# Mutating a minibinder against glutamyl-tRNA reductase

The target is glutamyl-tRNA reductase from Halorubrum, possibly just one domain of it.

Target sequence: MSTDRSDGNAARSEGDHDELGAPPDPERLRRRLRRRTDAIERREVAEAVSVLDARGDLTDDQRETVREFGSALVEALTAAPEQALERAARTEGARERGRARAVRRLFDLDEV

The binder is a 93-residue minibinder.

Starting sequence: DKVVEPKGDPRIIREGGKIYLELDVRVSKELFLMIFPDGTLNEKGLTITIIDQDDEYFTITISFEVPFPVEDEEILQALLKLFYKRIKFMLKQ

Predicted starting complex, target first:
């Protein structure tokens, strides 16, 4: 459906028995994945730095090390799912929709 | 019910002068293969290997090479916790 790109669109291309409901929108899923991973990165890195600061002698280089680790880890973990979603945005088909659904489920990108 | 969950605690592996952080994860075979069709990954310091399976699930090891030396044990433990929390919160619980 040409209107599947909107959250407010209730149009469905499958019957009511579809396990995930509306067809996935790969571009929306990509944005959601980015937002979720960025938010988690900021929170977890800040917490890690805070725990280390409590011992009283964390250097600026050590703080940057923790931040660089967090960024490297997120980049590594998201590369494949981002590629899958990018391909699904460019290519129609059941296989590409299946990939987008797998990313949505595995990375908890459903919004109820 | 669950499509992915950590299995056991994360661990530090020291090998060949390098440090790896590892976690075993149980994941739906169908979902995993849709994203990783070769059943493995080895990119940007991240390695994913299937180590066991049953009818519906793989058990995989996620291993991440720490890209710099770390001599301070408390920093290394903080990185291990960050690694664990990041994987745990990025994946559906």
């Amino acid at each position: 459906m040409s209107t599947d790109r909107s959250d407010g669109n209730a149009a469905r291309s499958e019957g009511d028995h579809d396990e995930l409901g509306a067809p996935p929108d790969p571009e929306r899923l990509r944005r959601r994945l980015r937002r979720r991973t960025d938010a988690i990165e900021r929170r977890e890195v800040a917490e890690a730095v805070s725990v280390l600061d409590a011992r009283g002698d964390l250097t600026d280089d050590q703080r940057e090390t923790v931040r660089e680790f967090g960024s490297a880890l997120v980049e590594a973990l998201t590369a494949a799912p981002e590629q899958a979603l990018e391909r699904a945005a460019r290519t129609e088909g059941a296989r590409e929709r299946g990939r987008a659904r797998a990313v949505r489920r595995l990375f908890d990108l459903d919004e109820v | 019910d669950k499509v992915v969950e950590p299995k056991g605690d994360p661990r530090i592996i020291r090998e060949g002068g390098k440090i790896y952080l590892e976690l075993d994860v149980r994941v739906s075979k169908e979902l995993f293969l849709m994203i990783f069709p070769d059943g493995t990954l080895n990119e940007k310091g991240l390695t994913i290997t299937i180590i066991d399976q049953d009818d519906e699930y793989f058990t995989i090891t996620i291993s991440f090479e720490v890209p710099f030396p770390v001599e301070d044990e408390e920093i290394l433990q903080a990185l291990l916790k960050l690694f664990y929390k990041r994987i745990k919160f990025m994946l559906k619980q």

The site is mostly helical, spanning target residues from Arg36 to Arg55, Gln62 to Gln83 and Arg95 to Asp108. It mixes hydrophobic side chains with charged ones.

All structures and binding effects here are computational predictions, with no experimental measurements behind them. Each trial mutates the best binder so far, called the baseline, and is compared with it.

## Trial 1: L31Q

Leu31, in the binder's first helix, rests against target Ala102 and Arg105. L31Q is predicted to be affinity-neutral and is not kept. Glutamine touches target Ala102 and Leu106, while binder Arg86 gains a hydrogen bond to the backbone of target Ile40. Position 31 apparently tolerates a polar side chain.

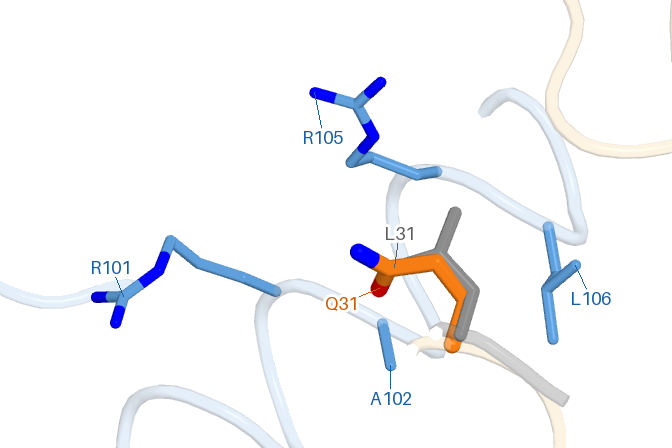
L31Q near target Ala102, Arg105 and Leu106, with the old side chain gray, the new one orange and target residues blue. These views use one predicted model apiece and draw its polar contacts as dashes; some don't hold up in repeat predictions, and the text doesn't count them.

## Trial 2: L46P, I75E and F83L

Binder Leu46, on a strand, contacts target Ala76 and Leu77. In the second helix, Ile75 meets target Leu52 and Gln62, and Phe83 meets target Phe69 and Leu73. What follows from these mutations is a large predicted impairment, so they are dropped.

No reliable bound arrangement emerges. Proline can disrupt a strand, glutamate puts charge beside a leucine, and leucine is smaller than phenylalanine, but their effects cannot be separated.

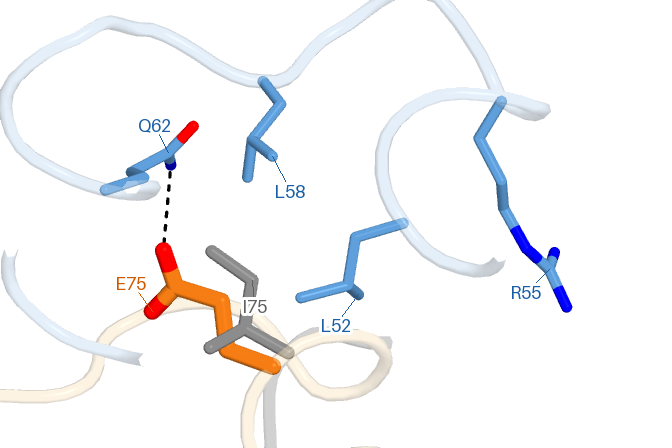
I75E with target Leu52, Arg55, Leu58 and Gln62.

## Trial 3: F36I

Binder Phe36 sits in a loop against target Ala80. The computed outcome of F36I is an improvement in binding, and it becomes the baseline. Isoleucine makes no lasting target contact, but binder Met90 gains a backbone hydrogen bond to target Arg36. Removing the bulky ring may let the binder settle differently.

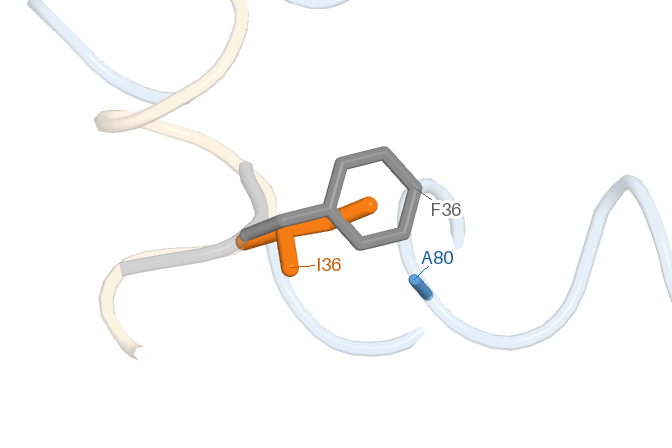
F36I beside target Ala80.

## Trial 4: F64I

From a binder strand, Phe64 reaches target Phe69, Ala72, Leu73 and Ala76. In predicted binding, F64I falls far short of the baseline and is discarded.

Isoleucine keeps only target Phe69 and Leu73. Binder Lys44 loses target Ala76 and Ala79, and binder Met90 loses its hydrogen bond. A short, branched side chain probably fits this stretch of helix poorly.

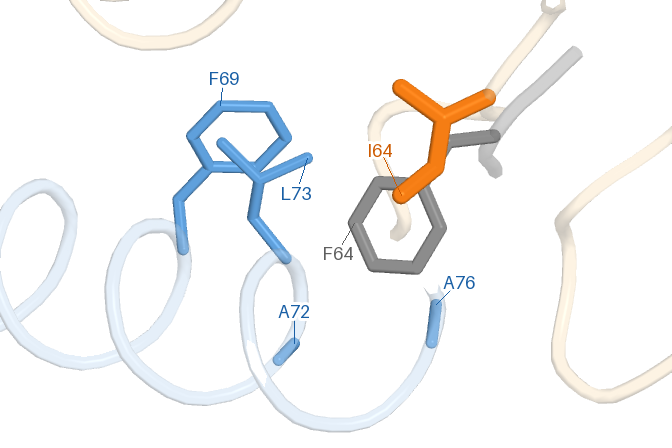
F64I facing target Phe69, Ala72, Leu73 and Ala76.

## Trial 5: L21F, L79A and L91F

Binder Leu21, on a strand, touches target Phe69; helical Leu79 touches target Val66 and Phe69; and loop residue Leu91 touches target Phe107. Modelled binding holds steady with these mutations, leaving the baseline in place.

Phe21 and Ala79 retain target Phe69, and Phe91 adds target Leu106. Binder Ile75 takes over the contact with target Val66, perhaps compensating for the small alanine.

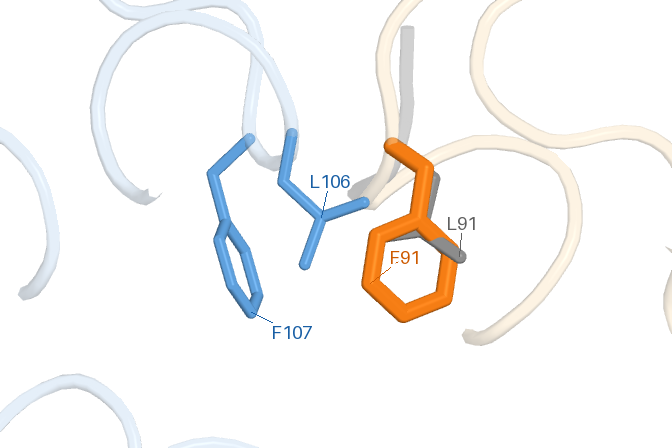
L91F beside target Leu106 and Phe107.

## Trial 6: M90I

Met90, ending the binder's second helix, contacts target Thr37, Leu77 and Phe107 and makes a backbone hydrogen bond to target Arg36. The predicted effect of M90I is weaker binding, so methionine stays.

Isoleucine preserves the packing but not the hydrogen bond, and binder Lys92 loses its backbone bond with target Leu106 and its contact with target Asp108. In this baseline, branching may unsettle the helix end.

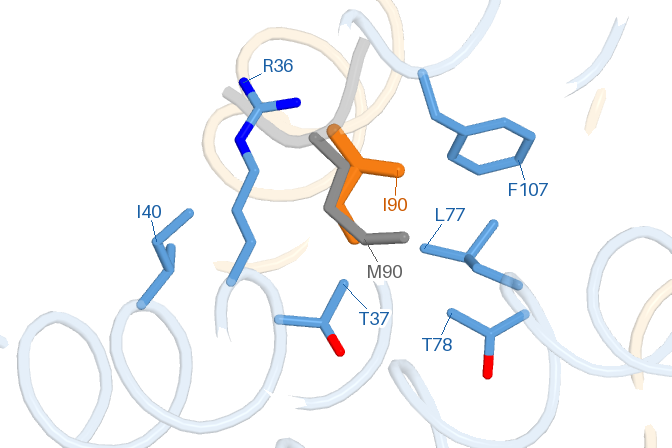
M90I among target Arg36, Thr37, Leu77 and Phe107.

## Trial 7: M34Y, I50E and A78V

In the binder's helices, Met34 lies against target Gly98, Arg99 and Ala102, and Ala78 against target Leu52. Strand residue Ile50 has no stable target contact. The set is classed as neutral for predicted affinity and is not retained.

Tyr34 adds target Arg95, Val78 adds target Ala48, and Glu50 stays off the interface. Binder Phe89 and Met90 lose their hydrogen bonds to target Arg36, possibly offsetting the extra packing.

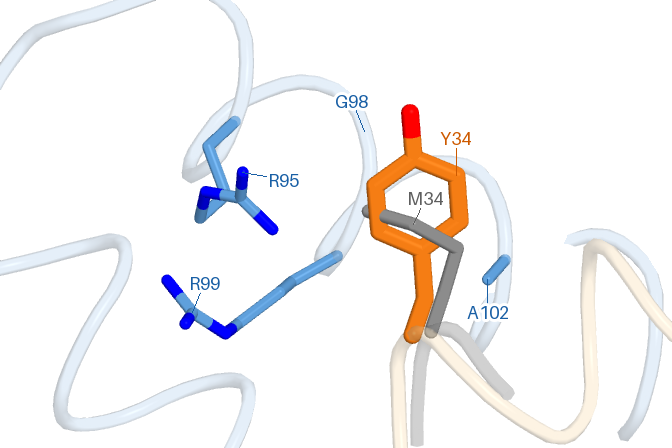
M34Y with target Arg95, Gly98, Arg99 and Ala102.

## Trial 8: L31A, I35V and R86L

In the binder's first helix, Leu31 touches target Ala102, Arg105 and Leu106, and Ile35 touches target Ala80, Pro81, Ala102, Val103 and Leu106. In the second, Arg86 meets target Ile40, Glu41, Leu73 and Val74. A large enhancement of predicted binding follows, and all these mutations enter the baseline.

Ala31 keeps only target Leu106, and Val35 gives up target Val103. Leu86 trades target Glu41 for Glu44 and retains the hydrophobic neighbours. Binder Met90 gains target Ile40 and Val74 but loses its hydrogen bond. Leucine plausibly suits this greasy patch better than arginine, whose charge is costly to bury, though no mutation can be credited alone.

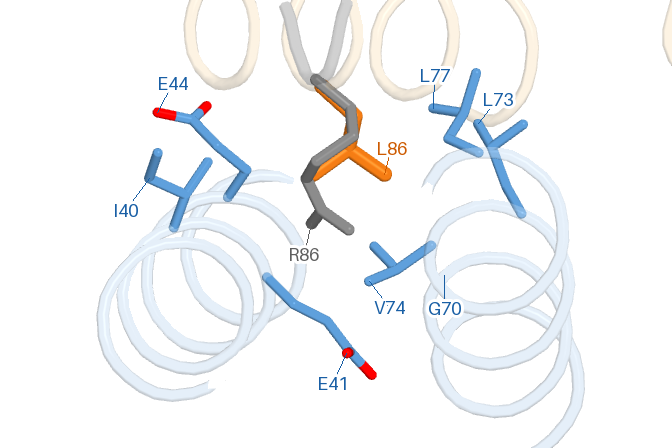
R86L among target Ile40, Glu41, Glu44, Leu73 and Val74.

## Trial 9: L79S

Binder Leu79 contacts target Val66 and Phe69. The computed outcome of L79S is essentially no change, and leucine stays. Serine keeps target Phe69 while binder Ile75 picks up target Val66, as happened with alanine. A large side chain seems optional here.

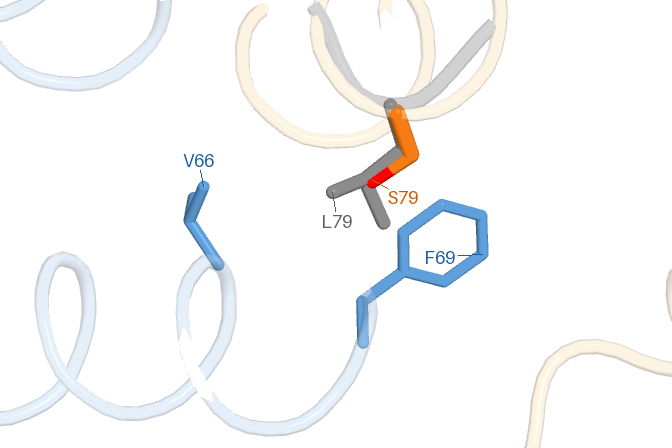
L79S beside target Val66 and Phe69.

## Trial 10: V66Y, P67L and L82R

Binder loop residues Val66 and Pro67 graze target Phe69 and Ala72, respectively, while helical Leu82 contacts target Glu44, Val45 and Phe69. The mutant matches the baseline in predicted binding and does not replace it.

Tyr66 settles against target Phe69, and Leu67 finds no regular partner. Arg82 touches target Ala48 and forms a salt bridge with target Glu44, but leaves Val45 and Phe69. New interactions may simply balance lost hydrophobic packing.

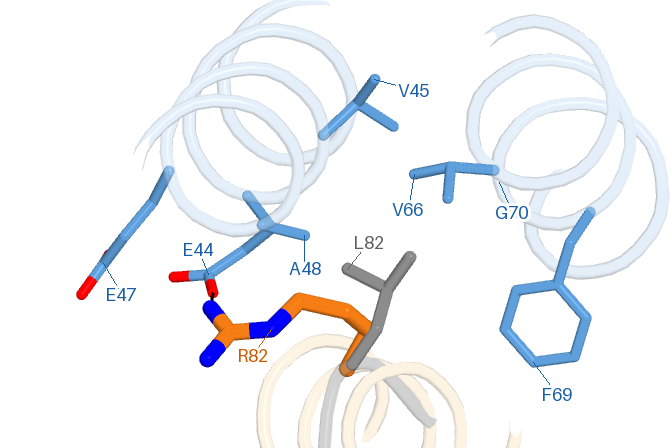
L82R near target Glu44, Val45, Ala48 and Phe69.

## Trial 11: V3L, V27S and F83V

Binder Val3, in a loop, contacts target Arg105 and Leu106; strand residue Val27 brushes target Leu106; and Phe83 meets target Phe69 and Leu73. Modelled binding deteriorates sharply with these mutations, and they are rejected.

The binder shifts on the target. Leu3 and Ser27 lack persistent contacts, and binder Met34 slides from target Arg95, Gly98 and Ala102 toward Val103 and Leu106. Val83 keeps its partners but presumably fills less space. Any of these mutations could be responsible.

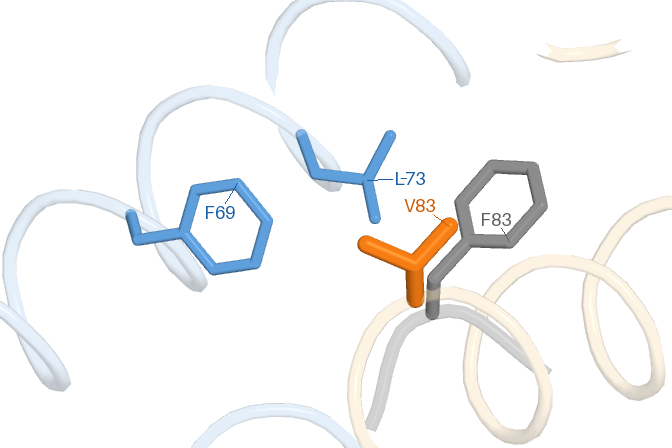
F83V facing target Phe69 and Leu73.

## Trial 12: A31K

Binder Ala31 touches only target Leu106. With A31K, binding is expected to be neither stronger nor weaker, so alanine remains. Lysine also reaches target Ala102 and Arg105, but as the glutamine trial suggested, side-chain identity seems to matter little here.

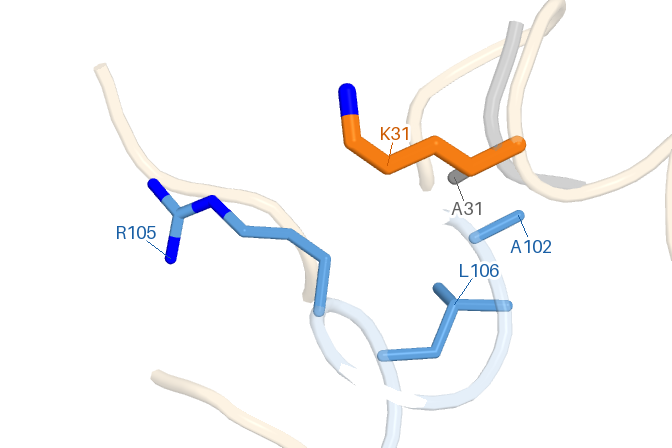
A31K with target Ala102, Arg105 and Leu106.

## Trial 13: L91V

Binder Leu91 leans on target Phe107. L91V is predicted to be affinity-neutral and is set aside. Valine only skims target Leu106 and Phe107, and binder Met90 loses target Val74. Close packing at position 91 appears dispensable.

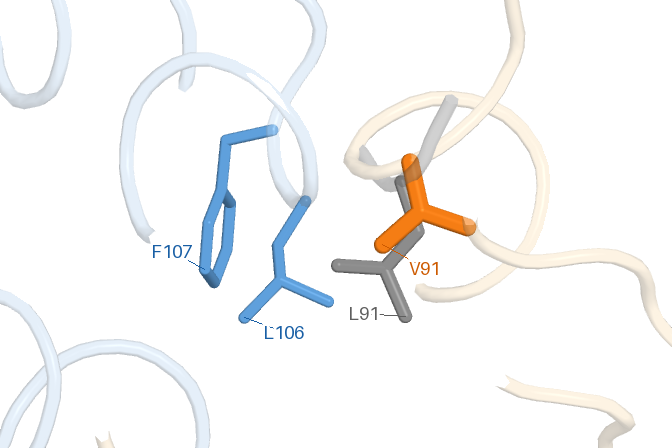
L91V near target Leu106 and Phe107.

## Trial 14: I36V, L46V and K81R

Binder Ile36 just reaches target Ala80, Leu46 contacts target Ala76 and Leu77, and helical Lys81 has no stable partner on the target. These mutations have no net effect on computed binding, and the baseline stands.

Val36 and Arg81 sit off the interface, while Val46 preserves leucine's contacts. Binder Phe64 loses target Ala76 and binder Ile87 loses target Leu77, yet these conservative swaps seem to be absorbed.

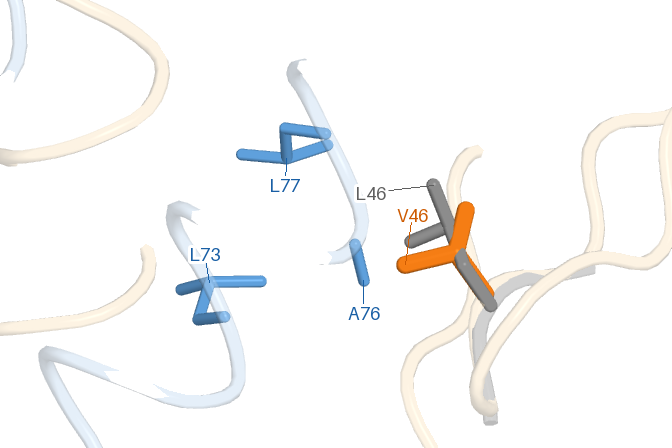
L46V beside target Leu73, Ala76 and Leu77.

## Trial 15: V66M

Binder Val66 makes glancing contact with target Phe69. The predicted outcome of V66M is no change in binding, so it is not adopted. Methionine lies more fully against that ring, and binder Glu74 gains target Leu52. As with tyrosine, extra packing from this loop seems to add little.

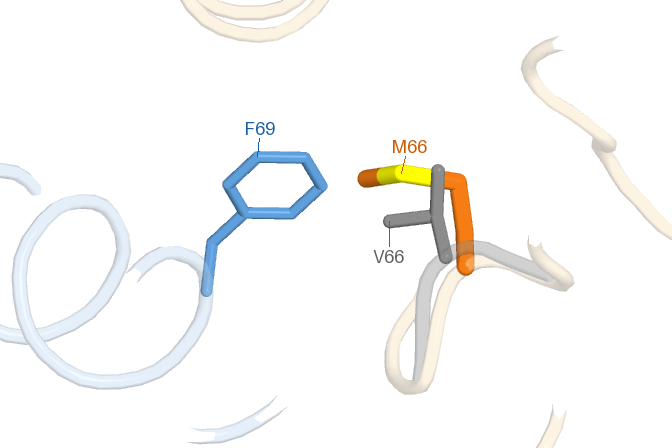
V66M beside target Phe69.

## Trial 16: F68T

Binder loop residue Phe68 rests on target Glu68. F68T is level with the baseline in modelled binding and is not kept. Threonine hydrogen-bonds to the same glutamate, probably an even exchange for the ring's packing.

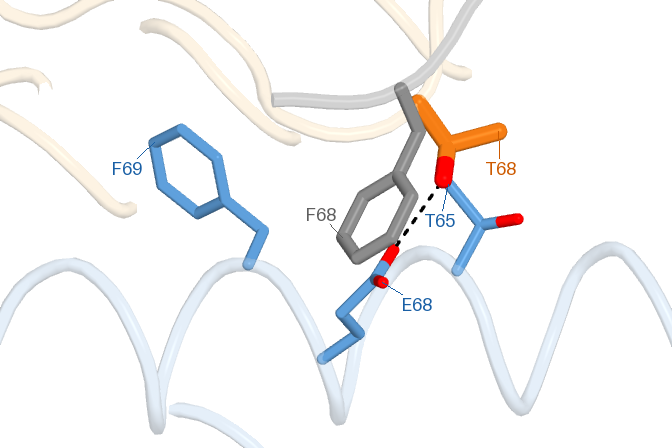
F68T with target Thr65, Glu68 and Phe69.

## Trial 17: E30R, L82F and M90L

In the binder's helices, Glu30 brushes target Arg105, Leu82 contacts target Glu44, Val45 and Phe69, and Met90 contacts target Thr37, Ile40, Val74 and Leu77. Predicted binding deteriorates with this set, which is dropped.

Arg30 loses contact, and Phe82 adds target Val66 and Gly70. Leu90 exchanges target Val74 for Phe107, while binder Leu86 loses target Glu44. Crowding by the ring or repulsion between arginines could contribute, but the contacts do not identify a cause.

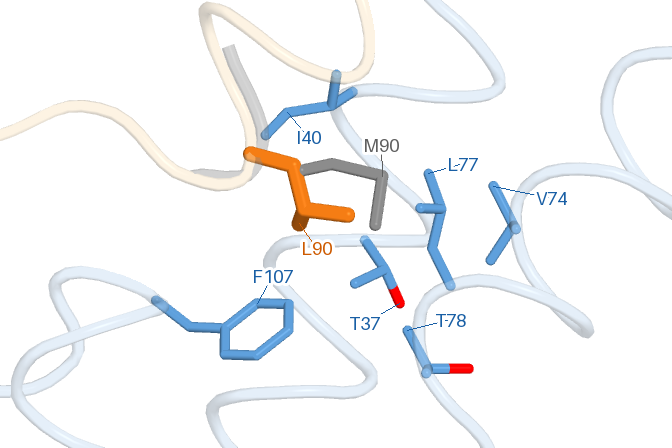
M90L among target Thr37, Ile40, Val74, Leu77 and Phe107.

## Trial 18: F64M

Binder Phe64 spans target Phe69, Ala72, Leu73 and Ala76. F64M is expected to leave binding about as strong, and phenylalanine stays. Methionine loses target Ala76, and a few contacts elsewhere lapse, but unlike isoleucine it retains target Ala72. Its longer, flexible chain may better imitate the ring's reach.

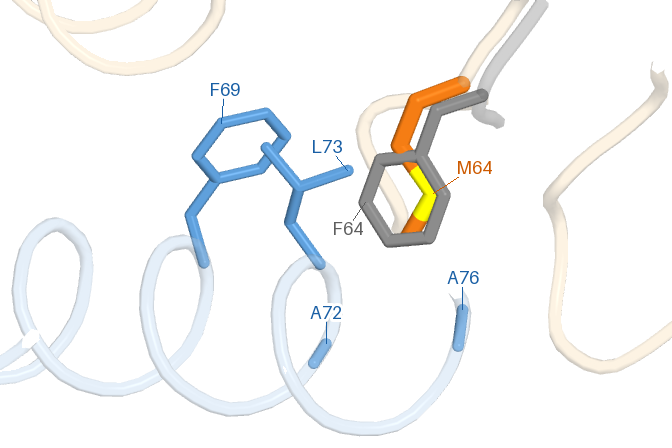
F64M facing target Phe69, Ala72, Leu73 and Ala76.

## Trial 19: M90I

Binder Met90 now sits among target Thr37, Ile40, Val74 and Leu77. On this baseline, M90I is classed as neutral for predicted affinity and is not carried forward.

Isoleucine swaps target Leu77 for Phe107 and gains the backbone hydrogen bond to target Arg36 that it lost in trial 6. Its effect seems to depend on its surroundings, which now include binder Leu86.

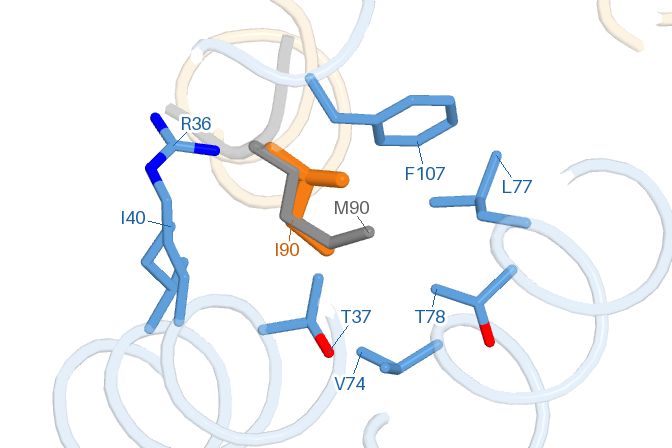
M90I among target Arg36, Thr37, Ile40, Val74 and Phe107.

## What the target wants from a binder

The best design carries L31A, I35V, F36I and R86L. Its interface is confidently modelled, and its predicted binding is far better than the starting design's.

Final sequence: DKVVEPKGDPRIIREGGKIYLELDVRVSKEAFLMVIPDGTLNEKGLTITIIDQDDEYFTITISFEVPFPVEDEEILQALLKLFYKLIKFMLKQ

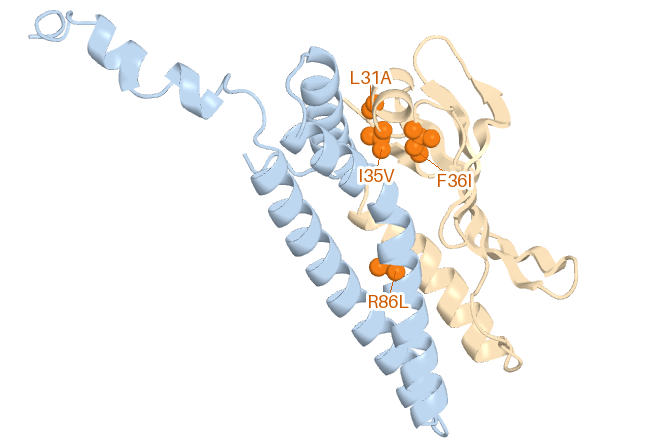
The final complex, with the target pale blue, the binder pale orange and side chains that differ from the start as orange spheres.

The predictions favor hydrophobic coverage of target Ile40, Phe69, Leu73, Val74 and Leu77, supplied by binder Leu46, Phe64, Leu82, Phe83, Leu86, Ile87 and Met90. Position 64 needs reach, from phenylalanine or methionine. Leucine at 86 is favored in combination with Ala31 and Val35, isoleucine beats phenylalanine at 36, and methionine is the safest choice at 90.

Around this core, binder Met34 and Val35 meet the target helix bearing Ala102. Binder Glu74 forms a salt bridge with target Arg55, and binder Lys85 with target Glu44 and Glu47, although neither is mutated. Binder positions 31, 66, 68, 79 and 91 tolerate changes without predicted gain.

The predictions argue against isoleucine at 64. They also suggest caution over shrinking Phe83, placing proline at 46 or putting a charge at 75, though these appear only alongside other mutations. Added contacts alone are a poor guide to stronger predicted binding.